# Nanobody mutations at the interface with an IrrE N-terminal-like domain-containing protein

The target was an IrrE N-terminal-like domain-containing protein.

Target sequence: MSKYESLLEEAVQNGIYVLENIDFESKSKGLINGDVIGLSANLKTEAERACTLAEELGHHKLNCGNILNQKDDTNRKQEKKARLWAYKKMITLDKLIDACLNGCQNRYEIAEYLDVTEEFLQDAIDSYRSKFGKTCYKGNYLITFEPALAVHKLVWLQAE

Starting nanobody, numbered sequentially along the chain: QVQLVESGGGLVQAGGSLRLSCAASGLTSSDNIRAWFRRAPGKEREFVAAIFWSNDFTYYADSVKGRFTISRDHAKNTVSLQMNSLRPEDTAVYYCAAQRIRGLRISIDDGQMDYWGQGTRVTVSA

Predicted starting complex, target first:
């Protein structure tokens, strides 16, 4: 089951219909209106559809959740929050570690392993770097975000 | 057996209004999409408007946005198309169509429709 198919199942479980191959007037990749998400005909790969669908589900979740705080948000802030939700949904720190431990050597291989576009992966890494800085600890691993994504196991934490 | 029967077509002057109706029989579940398509002389059949039977979602071709309104009547199992501010380029045979929603992947195009009506002719004179 692809990541996109997984997200489609999640959408249906939440009462959301997903329409594929919509011809938008704008350059938009996706839109949500009520309980229907439309995905652009210009999305050519399953990874593109998955990333876009995750973002639209982020918009849906934000509308259903903590609504009282959204009265102060601009449209730009709402887009950023939905994208952050999508990054956390699709690309956890554990998944980045897992990709590196499974032999992924570059951004293309990691994106393929996670079933996302390279652009989406880079945006997620950039978001994590902005939030955590150059490095971040997760369990027994050190994740560096700059100059490139790298994962190191912390062996000195186990020494007498 | 599912049947779709259109009505309400005719001749109307530019700027006028017309209301098309499509009565369905044999299509009783809520998991379907109803749509209008049209074919102008010498052109391919094109999408006009769609409505999800179970909720209020509607979708329109850009050429008709703001002028046409699709609506549903659950009690009569009827979908309607209110056409306002009609133009000569709206002249076409209008078809009612329906698609059952069966899986996770849904698109609204000519090839995805399961059922078609016979069509009703609309002529808009200058």
């Amino acid at each position: 089951m692809s990541k996109y198919e997984s997200l489609l199942e999640e959408a249906v479980q939440n009462g959301i219909y997903v329409l594929e191959n919509i011809d938008f007037e704008s350059k938009s990749k996706g839109l949500i209106n009520g309980d229907v998400i439309g995905l652009s005909a210009n999305l050519k790969t399953e990874a593109e559809r998955a990333c876009t669908l995750a973002e639209e589900l982020g918009h849906h979740k934000l509308n259903c959740g903590n609504i009282l705080n959204q009265k102060d948000d601009t449209n730009r802030k709402q887009e950023k929050k939905a994208r952050l939700w999508a990054y956390k949904k699709m690309i956890t720190l554990d998944k980045l570690i897992d990709a590196c431990l499974n032999g992924c050597q570059n951004r293309y291989e990691i994106a393929e392993y996670l079933d996302v576009t390279e652009e989406f992966l880079q945006d997620a890494i950039d978001s994590y770097r902005s939030k955590f800085g150059k490095t971040c600890y997760k369990g027994n691993y050190l994740i560096t975000f700059e100059p490139a994504l790298a994962v190191h196991k912390l062996v000195w934490l186990q020494a007498e | 057996q599912v049947q779709l029967v259109e009505s309400g077509g005719g001749l109307v002057q530019a700027g006028g209004s017309l209301r098309l109706s499509c009565a369905a029989s044999g299509l009783t579940s809520s998991d379907n999409i109803r749509a209008w398509f049209r074919r102008a002389p010498g052109k391919e059949r094109e999408f006009v408007a769609a409505i999800f039977w179970s909720n209020d979602f509607t979708y329109y071709a850009d050429s008709v946005k703001g002028r046409f309104t699709i609506s549903r009547d659950h009690a009569k199992n009827t979908v309607s198309l209110q056409m306002n501010s009609l133009r000569p380029e709206d002249t076409a045979v209008y078809y009612c169509a329906a698609q059952r929603i069966r899986g996770l992947r849904i698109s609204i195009d000519d090839g995805q429709m399961d059922y078609w009506g016979q069509g009703t002719r609309v002529t808009v004179s200058a």

All structures and binding effects described here came from computation, not from experiment.

## CDR2, CDR3 and the target's strands

The first design changed the binder's N to E at position 55, in CDR2, and S to G at position 107, in CDR3. N55 had only grazed target Y17, and S107 had lightly touched target E20 and N21. The mutations were predicted to render the binder less potent, so the starting design remained the running best. No reliable pose emerged. Added negative charge near an acidic surface or a more flexible CDR3 could have been responsible.

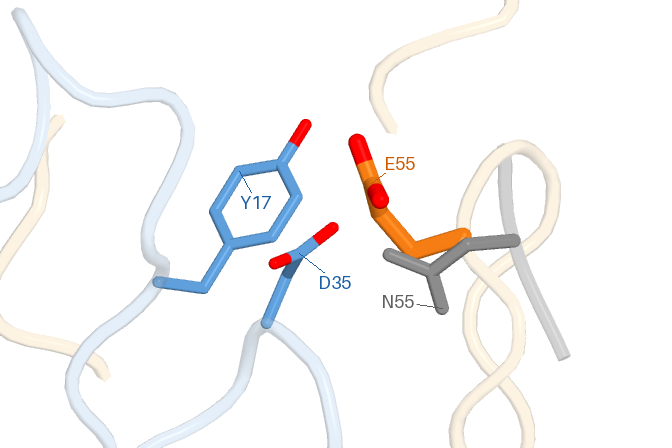
N to E at position 55, laid onto the earlier pose, with the old side chain gray, the new one orange and target Y17 and D35 blue. These views use one predicted model apiece and draw its polar contacts as dashes; some don't hold up in repeat predictions, and the text doesn't count them.

Next came F to I at position 52 and I to A at position 106. F52 had rested against target Y17, L19 and V36, while I106 had contacted target Y17 and L19 and made a backbone hydrogen bond with E20. Seemingly, this variant's predicted affinity was lower than that of the running best, and it was dropped. Its placement was uncertain, so contacts could not explain the loss, though shrinking two side chains on the same hydrophobic patch may have cost packing in this setting.

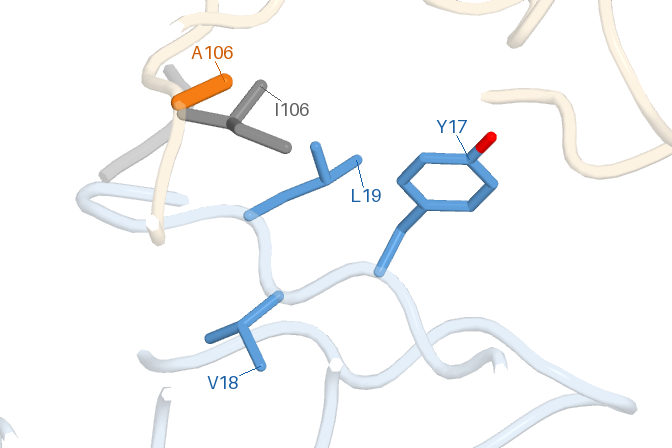
I to A at position 106, with target Y17, V18 and L19.

A single mutation followed, G to R at position 103, where the binder's glycine had made no stable contact. The modelled complex was likely tighter than with the running best, and R103 was carried forward. The arginine found no steady partner either, although the binder's K65 gained a salt bridge with target E25. Positive charge may have suited the acidic target, but no direct contact at position 103 explained the gain.

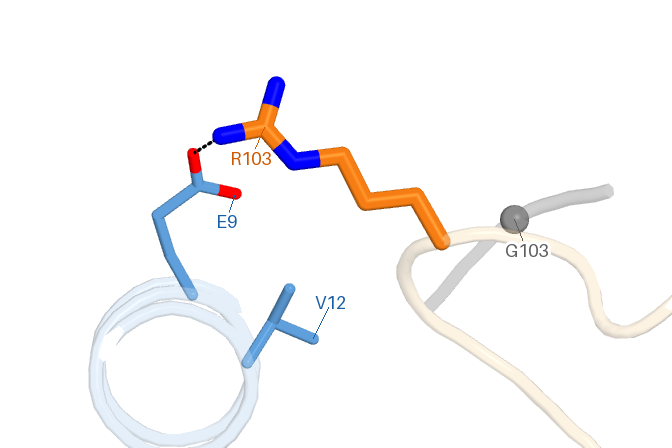
G to R at position 103, with target E9 and V12.

The next design combined N to R at position 55 with I to V at position 106. N55 had brushed target Y17, D35 and V36, and I106 had lain against target Y17 and L19, its backbone bonded to E20. Given these mutations, the variant was expected to fall far short of the running best in binding, and it was discarded. It could not be placed with confidence. Valine removed only one carbon, so the bulky arginine was a plausible suspect, but the two effects were not separated.

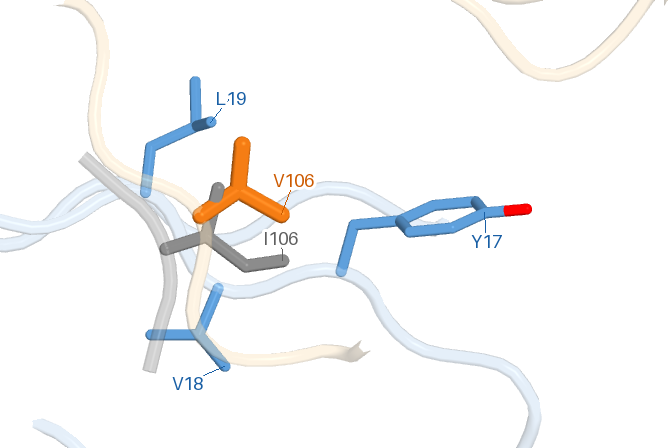
I to V at position 106, with target Y17, V18 and L19.

Two CDR2 aromatics were then changed together, F to M at position 52 and F to S at position 57. F52 had covered target Y17, L19 and V36, and F57 had covered target N33 and V36. My read of the prediction was a probable large loss in affinity, and neither mutation was kept. No dependable structure resulted. A small polar serine was unlikely to replace a phenyl ring's packing, though the methionine may also have contributed.

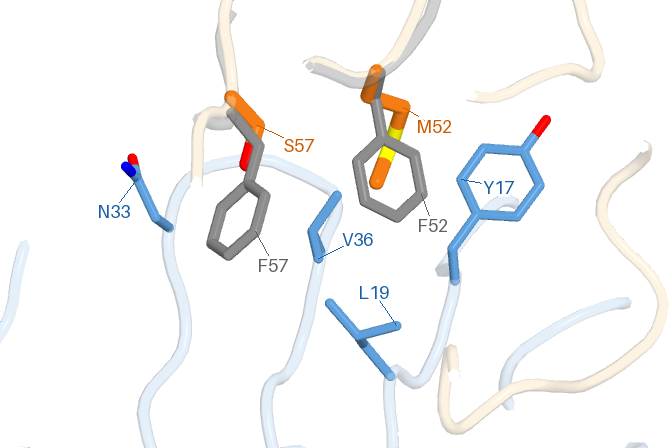
F to M at position 52 and F to S at position 57, laid onto the earlier pose, with target Y17, L19, N33 and V36.

## Around target Y17, L19 and E20

Another design paired F to L at position 52 with R to I at position 105. F52 had sat on target Y17, L19 and V36. R105 had packed against target Y4 and E20 and formed salt bridges with E20 and E46, close to the like-charged R49. The pair was predicted to render the binder far less potent and was rejected. The binding mode was unresolved, but isoleucine could not have made either salt bridge, a possible source of the loss.

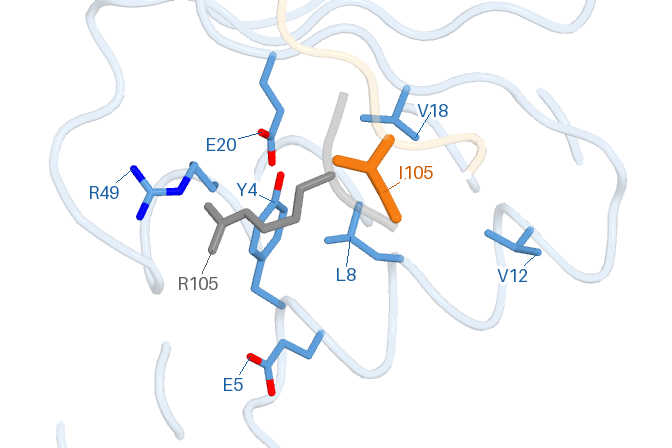
R to I at position 105, with target Y4, E5, L8, V12, V18, E20 and R49.

Then came R to Y at position 103 and R to H at position 105. R103 had lacked a steady partner, whereas R105 had touched target Y4 and paired with target E20 and E46. The variant's computed affinity appeared far lower than that of the running best, so both arginines stayed. No trustworthy pose was found. Since histidine is mostly uncharged at neutral pH, CDR3 had probably given up two positive charges facing an acidic surface.

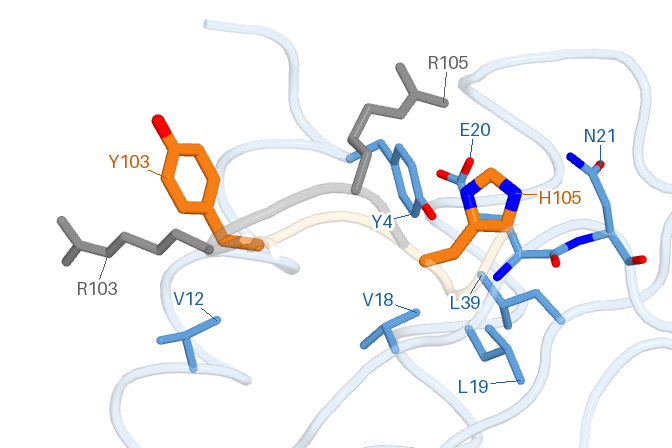
R to H at position 105 and R to Y at position 103, laid onto the earlier pose, with target Y4, V12, V18, L19, E20, N21 and L39.

F to I at position 52 returned, now with D to S at position 109. F52 had contacted target Y17, L19 and V36, and D109 had made no lasting contact. The predicted complex was likely tighter than with the running best, and both mutations were adopted.

I52 still packed against target Y17 and V36, and the binder's S54 gained a hydrogen bond to target Y17. Meanwhile, the binder's I106 and I108 lost their packing on target Y17 and L19, respectively. The smaller residue may have let CDR2 settle differently, or removing the aspartate may have eased repulsion from the acidic target. Either way, position 52 did not require an aromatic ring.

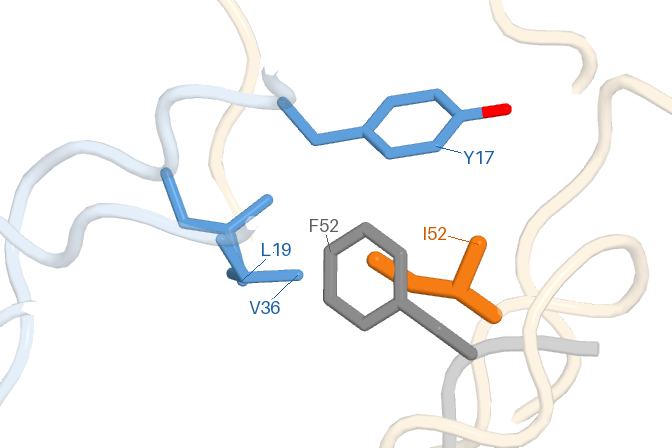
F to I at position 52, with target Y17, L19 and V36.

N to Y at position 55 was tested alone. The asparagine had made only glancing contact with target Y17 and V36. Given this mutation, the variant was expected to bind far more weakly than the running best, and N55 was retained. The model gave no clear placement. Glutamate, arginine and tyrosine were all larger than asparagine and had all appeared in losing designs, suggesting limited room or a role for N55 in shaping the loop.

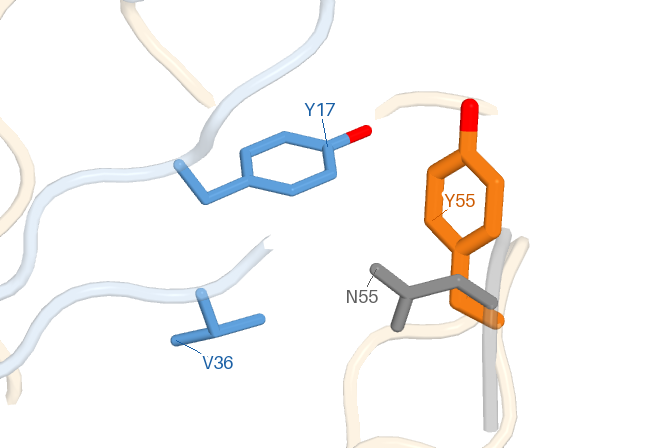
N to Y at position 55, laid onto the earlier pose, with target Y17 and V36.

The following design carried F to D at position 57 and I to L at position 101. F57 had leaned on target N33 and V36, and I101 on target Y17. I read the computed result as probably a large loss in affinity, and the running best stood. New contacts could not be assigned. As with serine earlier, a small polar group had replaced the ring at position 57, which may have cost packing, although both designs included a second mutation.

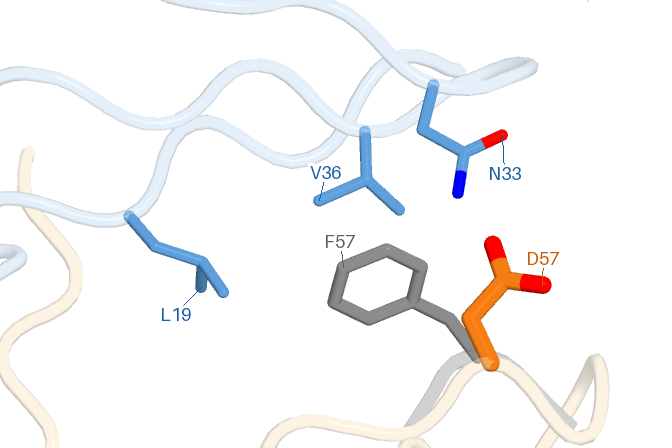
F to D at position 57, laid onto the earlier pose, with target L19, N33 and V36.

## CDR3 between the target's helix and strand

R to F at position 105 replaced the side chain that had packed against target Y4 and E20 and formed salt bridges with E20 and E46. In the prediction, it rendered the binder far less potent, so R105 stayed. No convincing pose was obtained. With isoleucine and histidine also in losing designs, this single mutation suggested that bulk could not substitute for arginine's charge and reach.

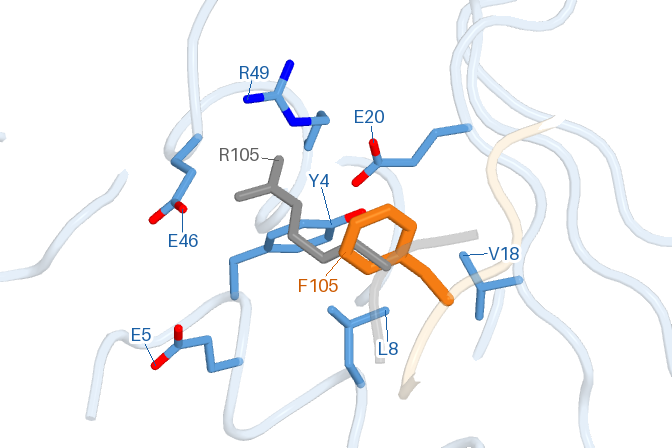
R to F at position 105, with target Y4, E5, L8, V18, E20, E46 and R49.

Its neighbor was changed next, L to G at position 104. The leucine had lain against E5, L8 and E9 near the target's N-terminus. Seemingly, the variant's modelled affinity was lower than that of the running best, and it was set aside.

G104 made a backbone hydrogen bond with target V18. The binder's R103 gained a salt bridge with target E9, R105 reached target L8, and I106 regained target Y17. However, R105 lost its packing on target Y4 and E20 and its salt bridge with E46. The new contacts apparently did not offset these losses and the missing leucine.

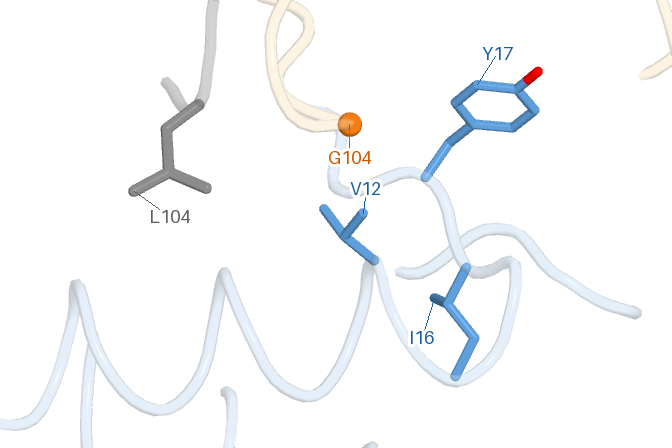
L to G at position 104, with the old binder laid onto the new pose beside target V12, I16 and Y17.

I to A at position 106 was then combined with I to L at position 108. I106 had packed against target L19 and bonded to the backbone of target E20, while I108 had scarcely reached L19. The computed complex was likely tighter than with the running best, and this design took its place.

A106 made backbone hydrogen bonds with target V18 and E20, and L108 bonded to the E20 backbone and packed against target I22. The binder's Y59 gained target F24 and L31, and R103 formed a salt bridge with target E9. The binder's L104 left target E5 and L8. CDR3 seemed to pair more fully with the target's strand. Alanine at position 106 had earlier been part of a losing design, so its value probably depended on its neighbors.

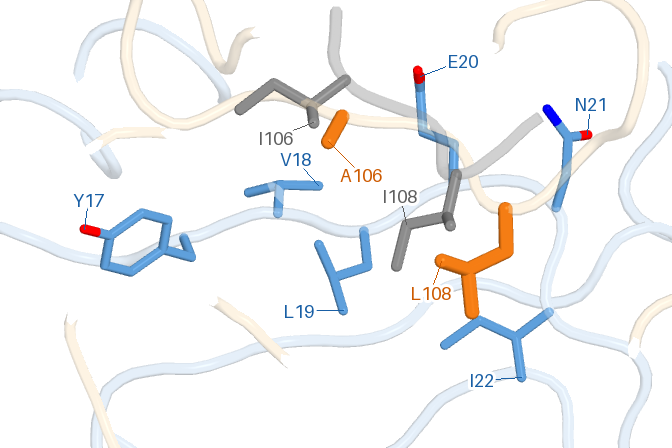
I to A at position 106 and I to L at position 108, with target Y17, V18, L19, E20, N21 and I22.

## The binder's loops around target Y17

The next mutations were S to R at position 54 and L to G at position 104. S54 had hydrogen-bonded to target Y17. L104 by now packed against target G15, I16 and Y17, with a backbone bond to V18. Given this pair, the variant was expected to fall short of the running best in binding, and it was not kept.

R54 preserved the bond to target Y17 and G104 the bond to target V18, but the leucine's packing vanished. The binder's L108 lost its backbone bond with target E20, while S107 traded packing on E20 for a hydrogen bond to its backbone. Both glycine designs pointed to a benefit from a side chain at position 104.

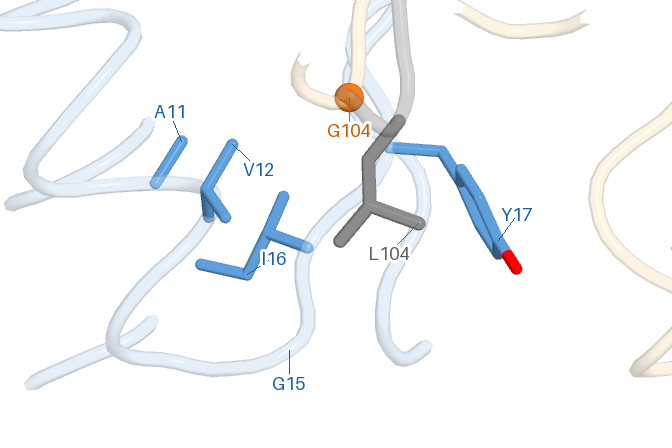
L to G at position 104, with target A11, V12, G15, I16 and Y17.

D to Q at position 31, in CDR1, accompanied L to F at position 104. D31 had hydrogen-bonded to target Y17, and L104 had covered target G15, I16 and Y17. My read of this prediction was probably no real difference in affinity, and the running best was unchanged. Both new residues kept the old contacts, with Q31 adding packing on target Y17 and F104 on target V12, while the binder's S107 lost packing on target E20. Leucine may already have supplied most of the useful burial.

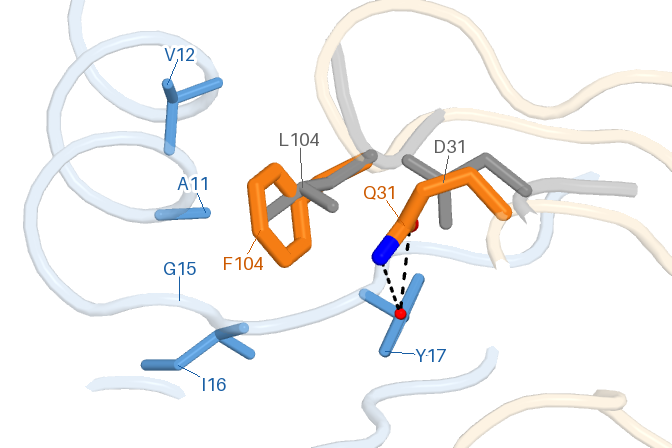
L to F at position 104 and D to Q at position 31, with target A11, V12, G15, I16 and Y17.

D to G at position 31 was paired with R to G at position 103. D31 had hydrogen-bonded to target Y17, and R103 had formed a salt bridge with target E9. The mutations were predicted to render the binder far less potent and were discarded. G31 had no stable contact, and G103 only skimmed target V12. Losing both polar interactions and loosening two loops could have explained the drop, consistent with the earlier gain from R103 alone.

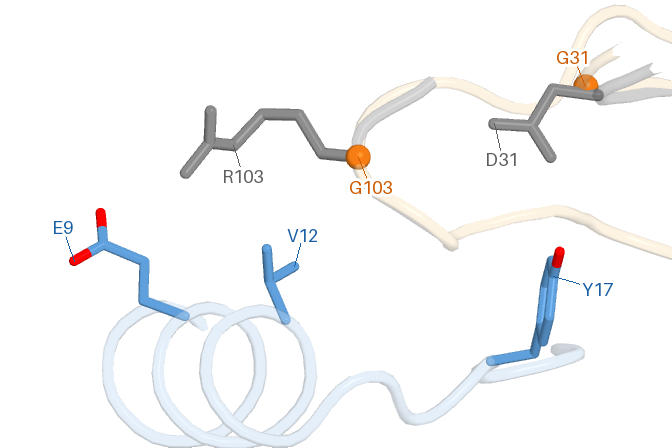
R to G at position 103 and D to G at position 31, with target E9, V12 and Y17.

## The whole interface

The overall best was the design that introduced I to A at position 106 and I to L at position 108. It also carried G to R at position 103, F to I at position 52 and D to S at position 109. Its predicted binding was far better than that of the starting nanobody, and its interface was modelled with moderate confidence.

Final sequence: QVQLVESGGGLVQAGGSLRLSCAASGLTSSDNIRAWFRRAPGKEREFVAAIIWSNDFTYYADSVKGRFTISRDHAKNTVSLQMNSLRPEDTAVYYCAAQRIRRLRASLSDGQMDYWGQGTRVTVSA

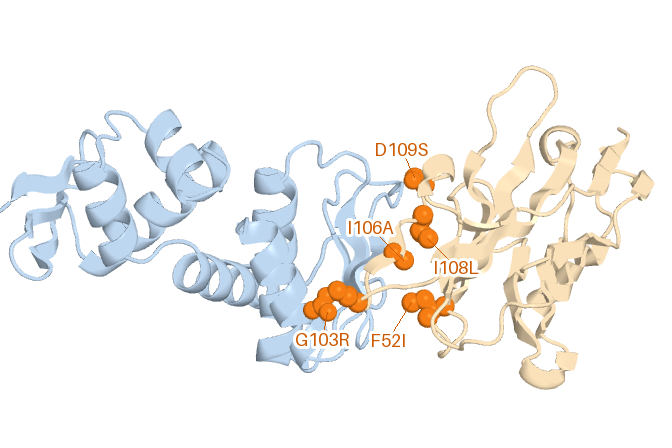
The final complex, with the target pale blue, the binder pale orange and side chains that differ from the start as orange spheres.

The predictions favored a CDR3 whose backbone paired with target V18 and E20 through binder positions 104, 106 and 108. A substantial hydrophobic residue, leucine or phenylalanine, suited position 104, and a small alanine at 106 worked together with leucine at 108. Arginines at 103 and 105 complemented target E9 and E20.

In CDR2, they favored hydrophobic I52 and aromatic F57 over target L19 and V36, with the binder's Y59 covering target I22, F24 and L31. Target Y17 took hydrogen bonds from polar residues at binder positions 31 and 54, and packing from I101.

The clearest things to avoid were phenylalanine at 105, glycine at 103 or 104, and tyrosine at 55. Paired mutations also argued, less directly, against other replacements for R105, other large residues at 55 and small polar residues at 57.